Side-chain replacements in a nanobody against a spider protein

The surface this binder covers is a patch of loops and strands, mixing aromatic, aliphatic and polar side chains, on an endonuclease/exonuclease/phosphatase domain-containing protein from Araneus ventricosus. Every structure and binding outcome described here is computed rather than measured.

Target sequence: MLKIVFWNANGIKTKINEFRLFVNKYCPDAILLQETHLRPDRKIFLANYNSYYSYRANQHPQHPSGGTAILIRNNIPHNHIIPPNLRYVEACVVAINFKNQDPITLTSIYVPPTSDTSIFTFDIEVLLQISPNQILCGDYNAHHTSWGCNYDCPRGNSIKAFALQAGLEILAPSTPTKFGTNSANTTDFAIVKKFLYPYETHSISELSSNHNPIKLNFFLQYSIPKYPGKLKTNWKKFKDTLKNSEFINPHFVNTFQDLLF

Starting binder, a 119-residue nanobody: EVQLVESGGGLVQAGGSLRLSCAASGFGFESSNMGWYRQAPGKQRVVVASIVSDGITWYPDSVKGRFTISRDNAKNTVYLQMNSLKPEDTAVYYCAKLTRRRVSQPDHWGQGTQVTVSS

Co-folded model of the target and the binder:
Amino acid sequence: MLKIVFWNANGIKTKINEFRLFVNKYCPDAILLQETHLRPDRKIFLANYNSYYSYRANQHPQHPSGGTAILIRNNIPHNHIIPPNLRYVEACVVAINFKNQDPITLTSIYVPPTSDTSIFTFDIEVLLQISPNQILCGDYNAHHTSWGCNYDCPRGNSIKAFALQAGLEILAPSTPTKFGTNSANTTDFAIVKKFLYPYETHSISELSSNHNPIKLNFFLQYSIPKYPGKLKTNWKKFKDTLKNSEFINPHFVNTFQDLLF
Amino acid sequence: EVQLVESGGGLVQAGGSLRLSCAASGFGFESSNMGWYRQAPGKQRVVVASIVSDGITWYPDSVKGRFTISRDNAKNTVYLQMNSLKPEDTAVYYCAKLTRRRVSQPDHWGQGTQVTVSS
Repeated sequence: MLKIVFWNANGIKTKINEFRLFVNKYCPDAILLQETHLRPDRKIFLANYNSYYSYRANQHPQHPSGGTAILIRNNIPHNHIIPPNLRYVEACVVAINFKNQDPITLTSIYVPPTSDTSIFTFDIEVLLQISPNQILCGDYNAHHTSWGCNYDCPRGNSIKAFALQAGLEILAPSTPTKFGTNSANTTDFAIVKKFLYPYETHSISELSSNHNPIKLNFFLQYSIPKYPGKLKTNWKKFKDTLKNSEFINPHFVNTFQDLLF
Repeated sequence: EVQLVESGGGLVQAGGSLRLSCAASGFGFESSNMGWYRQAPGKQRVVVASIVSDGITWYPDSVKGRFTISRDNAKNTVYLQMNSLKPEDTAVYYCAKLTRRRVSQPDHWGQGTQVTVSS
């Protein structure tokens, strides 16, 4: 089972302790965060997870804002992908490389509520071209009755029409994900391309945010190494591979074990 | 009218085997996704196997390697082969037709068949 959690944290810094407890309870394979409000080069330290970030540009010096992240189990073979120029959405992207399967691209996406009501789908189209198998989880800030909201908004109509035209599937929980003073709506969901596994998804009434974390589990069988330390390490080959890579940053390397064998 | 009829349940000793059958009618079986679920006393109903129309299968770790789901489109039947049965496998077993690929909300349930594993 591929276990995904995604969450608009609305700032993560003051919530780290409850977040760690939540991760220990649910044991997800990947965690996709929106609105981390992290300054550049600030990271979330979580045992057994690698982390990847897309920080908002031009943050106020005194008020960190925006940004997306993906935390993924370090025993899952993966690599970080820096998406092409995005103008309307914020996104962090990894590719999962399970043995004997096509790559699965996993995207943490945030659509600002001030974005244009239709042109933001251009950025989604750019993200969809990264690979054939796509899972885009996040906060779309979009209302539509077809995924359980009380009303349709222009951005919701645009996503609905885009998904229909592009042959995409919207995977939304059956209960609200975002809460206001007198409102409860579903604005956090996944969009999938060619990823046709059975699934379950639930809004979880936990953690301190106006958004609930969303559990999304895909019912696929995959293999990961149980004993990663049994492999002989060729440090010379490893160093030469990193030196010759167009990505010199080790965060872009999926797993060192796959590089050595 | 959609109908799902389970059979093959009963009493078995630990380490034994059972084969459950689910006869399906009233829908396009070949294009449908199917699952087996179980409900132990005082517990929630949980999935123990799924099979999609193209034959992709899935199992939770608790039964992986012991249980095998299969389908026969010519007979409109889905099967669950259960091997190396344990007392904790004691439950009512249900056949279900999935709502597309969503496992948490099946369209239709069978009546269920009791499986009891004695120690």

Numbering runs sequentially along each chain and follows no antibody scheme. Each round makes one replacement in the parent, the best binder so far.

Would you be able to tell whether R101W, in the binder's CDR3 loop, damages the interface? Yes, predicted binding suffers. The parent's Arg101 forms a salt bridge with target Glu169, hydrogen-bonds to the target backbone at Leu196 and Tyr197, and lies against those two residues and Tyr199. Its main chain also pairs with that of target Tyr199. With tryptophan, no reliable bound arrangement emerges, perhaps because the rigid ring fits poorly here.

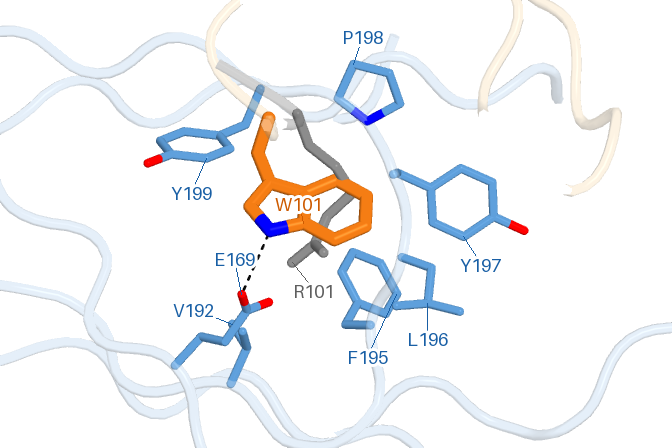
R101W, with the old side chain gray, the new one orange, and target residues including Glu169, Leu196 and Tyr199 blue. Here and below, any dashes link polar atoms that lie close in one sampled model; the discussion ignores those that don't recur across predictions.

Is R101P, at the same position, deleterious to binding? Yes, it is predicted to be deleterious, and the binder cannot be placed with confidence. Proline restricts the backbone and lacks an amide hydrogen, either of which could upset the main-chain pairing with target Tyr199.

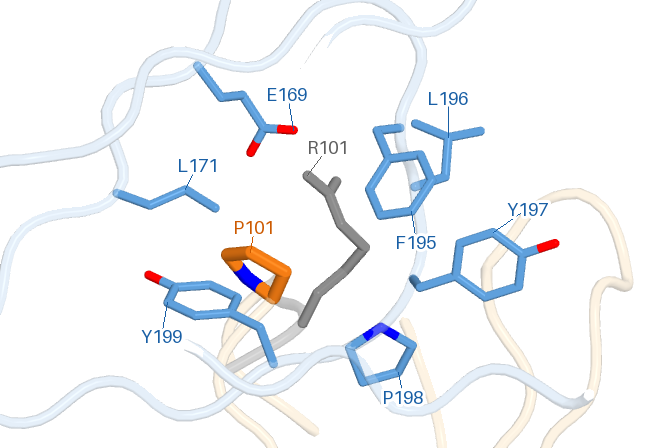
R101P with target Glu169, Leu171 and Phe195 through Tyr199.

Can you say whether R101G hurts or helps binding? Neither, by the prediction, so the parent stays. Glycine gives up all of arginine's side-chain contacts but keeps the backbone hydrogen bond to target Tyr199. The salt bridge therefore seems dispensable, at least when glycine's flexibility may let the loop settle in compensation.

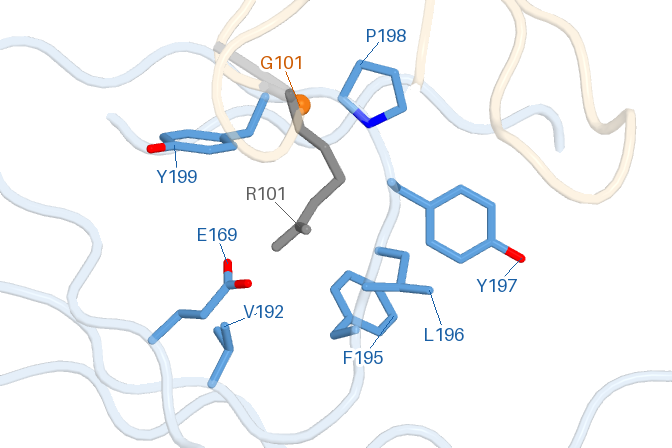
R101G with target Glu169, Val192 and Phe195 through Tyr199.

Would you expect R101A to destabilise the complex? Yes, the modelled complex is destabilised, with no dependable pose. Alanine cannot reproduce arginine's contacts and lacks glycine's backbone freedom, which may be why two small residues fare differently. Arg101 remains in the binder.

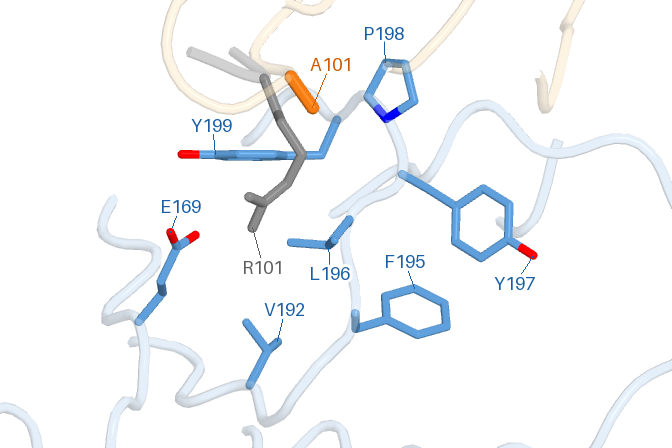
R101A with target Glu169, Val192 and Phe195 through Tyr199.

Does S50V, in CDR2, damage the interface? No, it is predicted to benefit binding and is carried forward. Serine only grazes target Pro198, whereas valine rests against it, and a nonpolar side chain plausibly suits that hydrocarbon ring better than a hydroxyl does. Elsewhere, binder Arg102 gains a hydrogen bond to target Ser174, while binder Val47 loses contact with target Phe219.

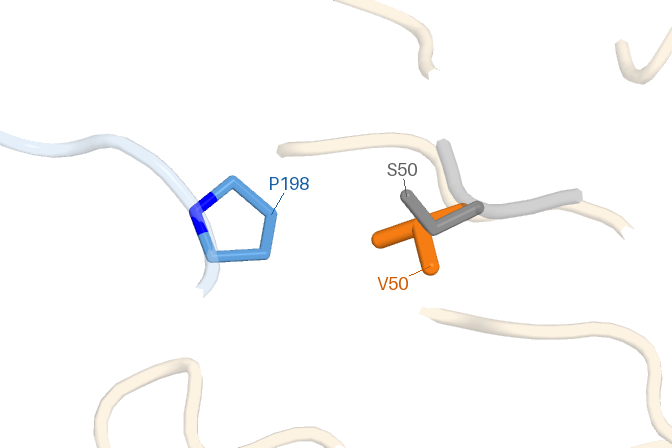
S50V with target Pro198.

Is R101M, back in CDR3, deleterious to binding? Yes, the prediction is worse, and arginine is kept. Methionine lies along target Leu196 through Tyr199 and preserves the backbone pairing, but loses the salt bridge and the hydrogen bonds to the target main chain at Phe195, Leu196 and Tyr197. Binder Arg102 also switches a hydrogen bond from target Ser174 to Tyr199. A long side chain here may pay its way only if it makes polar contacts.

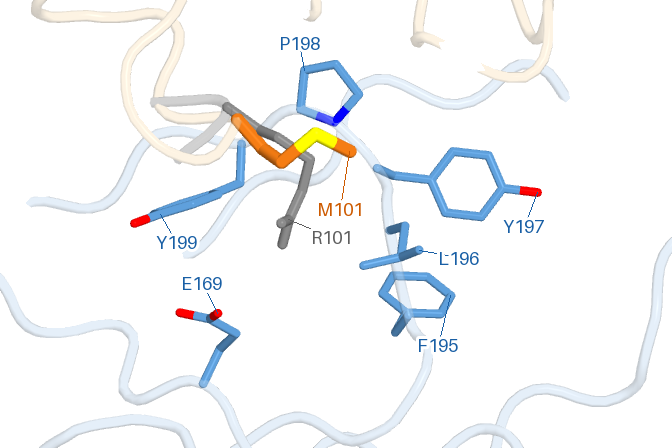
R101M with target Glu169 and Phe195 through Tyr199.

Does V103T, further along CDR3, hurt or help? It hurts predicted binding and is dropped. Valine touches target Pro198 and Phe219 while its backbone pairs with target Tyr199. Threonine keeps the pairing and the Phe219 contact but loses Pro198, and the bond from binder Arg102 to target Ser174 disappears. Since the two side chains are similar in shape, the likely problem is a hydroxyl in a nonpolar spot.

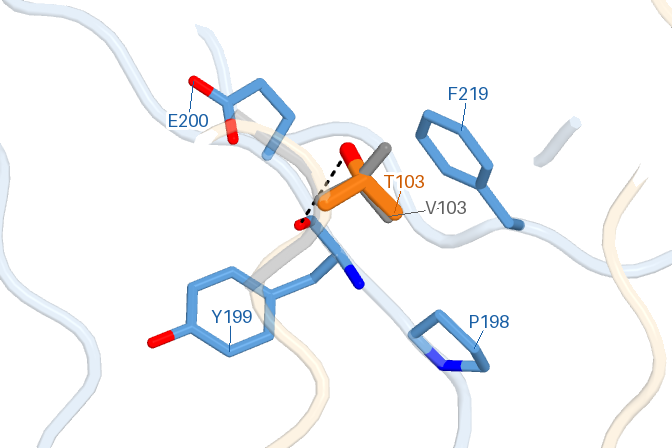
V103T with target Pro198, Tyr199, Glu200 and Phe219.

Would you expect W58N, in CDR2, to destabilise the complex? Yes, computed stability falls, so the parent stands. Tryptophan spreads across target Met1, Phe219, Leu220 and Gln221, while the asparagine variant finds no convincing placement. A small polar amide probably cannot cover this broad, mostly hydrophobic patch.

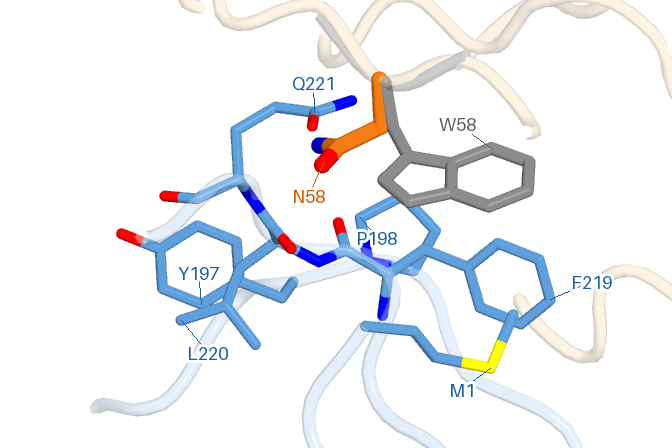
W58N laid onto the parent's pose, with target residues including Met1, Phe219, Leu220 and Gln221.

Can you tell whether D54N, also in CDR2, damages the interface? No, it benefits modelled binding and joins the parent. Aspartate has no lasting contact with the target, and asparagine merely brushes target Leu196. Removing a negative charge may help, but so faint a contact does not explain the gain.

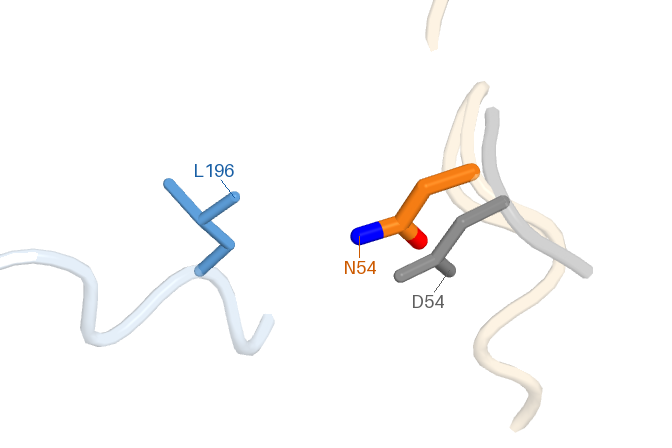
D54N with target Leu196.

Is R102F, in CDR3, deleterious to binding? Yes, it is computed to be deleterious and is set aside. Arginine leans on target Tyr199 and hydrogen-bonds to the backbone of target Ala172. Phenylalanine only skims target Tyr199 and Glu200, suggesting that its stiff ring cannot settle against the tyrosine.

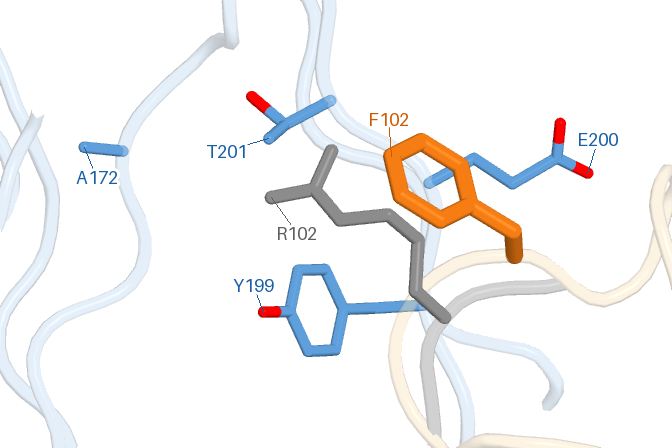
R102F with target Ala172, Tyr199, Glu200 and Thr201.

Can you say whether R102N hurts or helps? It helps predicted binding, and this variant becomes the parent. Asparagine also loses the bond to target Ala172, yet stays snug against target Tyr199. Taken with the phenylalanine result, this suggests that the tyrosine contact matters more than that bond, though the contacts do not show why asparagine beats arginine.

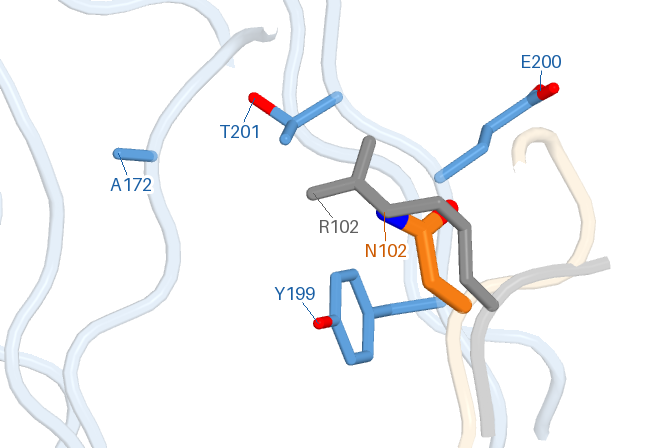
R102N with target Ala172, Tyr199, Glu200 and Thr201.

Would you expect Q105S, in CDR3, to destabilise the complex? No, predicted stability stays about the same, and glutamine is retained. It makes only glancing contact with target Ser174, and the shorter serine makes none that persists, so there seems little to lose.

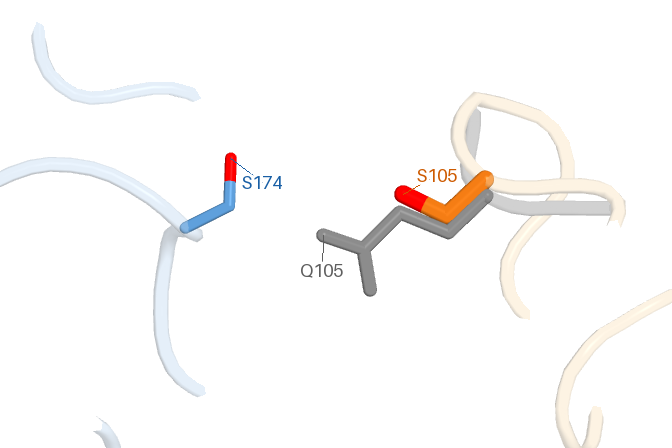
Q105S with target Ser174.

Does W58F, in CDR2, damage the interface? Yes, predicted binding suffers badly, and tryptophan stays. Phenylalanine keeps target Phe219 and picks up Pro198, but gives up Met1, Leu220 and Gln221. Binder Val50 and Val52 also come away from target Pro198, and binder Ile56 from target Tyr197. The larger indole ring appears to seat this whole face of CDR2 in a way that a single ring cannot.

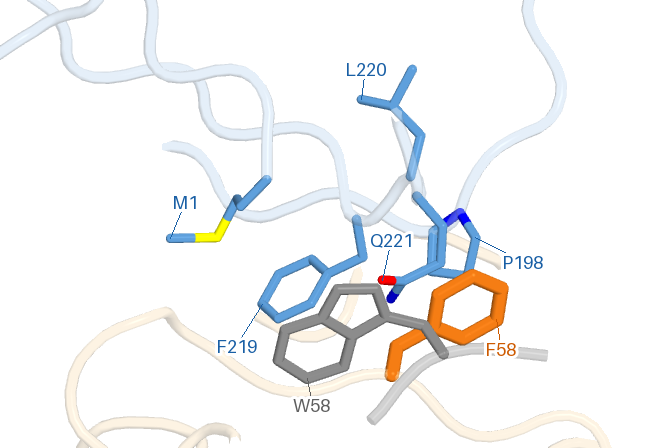
W58F with target Met1, Pro198, Phe219, Leu220 and Gln221.

Is R100Y, in CDR3, deleterious to binding? Yes, modelled binding weakens, and the parent is unchanged. Arginine forms a salt bridge with target Glu169, whereas tyrosine has no consistent partner on the target. Losing the positive charge beside that carboxylate is the likely cause.

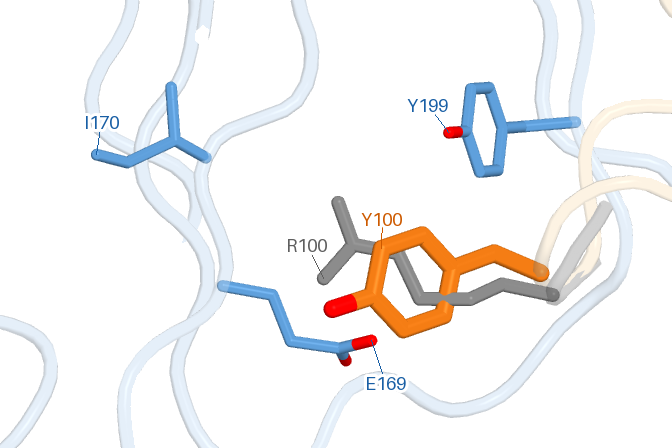
R100Y with target Glu169, Ile170 and Tyr199.

Does Y59N, in CDR2, hurt or help? Neither, as modelled, and it is not adopted. The backbone hydrogen bond from binder Tyr59 to target Gln221 goes, as does one from the binder's framework Lys64 to the same residue, and asparagine makes no stable contact. Binder Arg100 gains a hydrogen bond to the backbone of target Ile170, which may offset those losses.

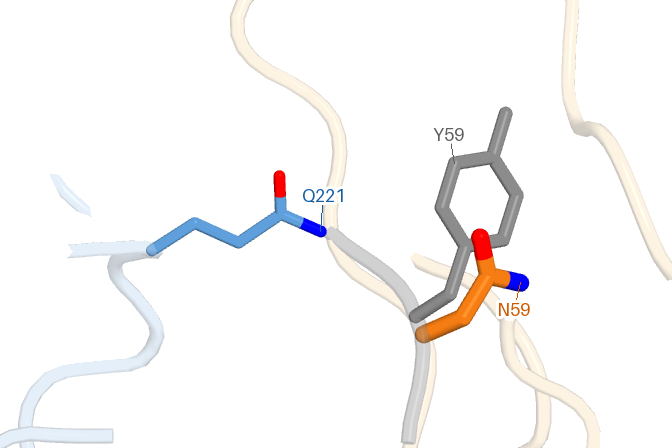
Y59N with target Gln221.

Would you expect T99Y, in CDR3, to destabilise the complex? No, the complex is predicted to be stabilised, and the replacement is kept. Neither threonine nor tyrosine engages the target steadily. However, the neighbouring binder Arg100 now presses against target Glu169 and hydrogen-bonds to the backbone of target Ile170, so tyrosine may act indirectly by shaping the loop.

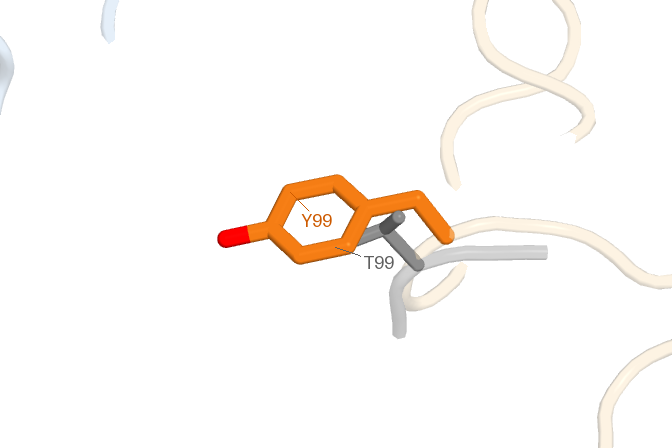
T99Y, with no target residue near enough to be drawn.

The best design overall carries S50V, D54N, T99Y and R102N, and its predicted binding is far better than that of the starting binder. Its interface is modelled with confidence and also includes a hydrogen bond from binder Ser104 to target His202.

Final binder: EVQLVESGGGLVQAGGSLRLSCAASGFGFESSNMGWYRQAPGKQRVVVAVIVSNGITWYPDSVKGRFTISRDNAKNTVYLQMNSLKPEDTAVYYCAKLYRRNVSQPDHWGQGTQVTVSS

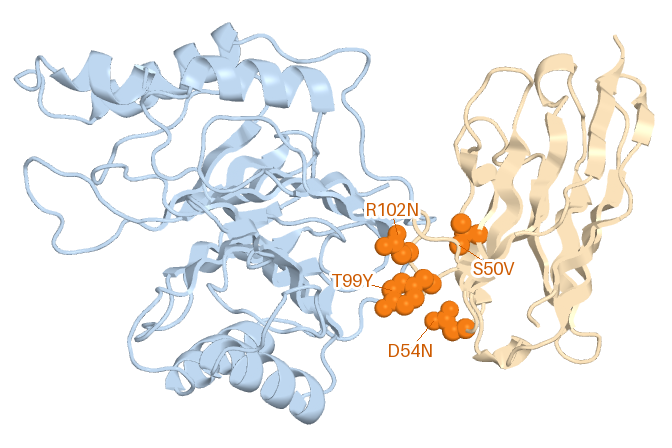
The whole final complex, with the target pale blue, the binder pale orange, and side chains that differ from the start as orange spheres.

The predictions favor a binder that meets this target with a hydrophobic CDR2 and a more polar CDR3. In CDR2, that means a broad tryptophan at 58 over target Met1, Phe219 and Leu220, valines at 50 and 52 against target Pro198, and isoleucine at 56 against target Tyr197. In CDR3, the backbone at 101 and 103 pairs with target Tyr199, arginines at 100 and 101 face target Glu169, a compact asparagine at 102 rests on target Tyr199, and a nonpolar valine at 103 meets target Phe219. Asparagine at binder position 54 and tyrosine at 99 are also favored, despite little or no direct contact.

The predictions argue against shrinking binder position 58, putting a hydroxyl at 50 or 103, or placing the tested aromatic rings at 100, 101 or 102. At 101, proline, alanine and methionine are also disfavored, and glycine is the only replacement tried that roughly matches arginine.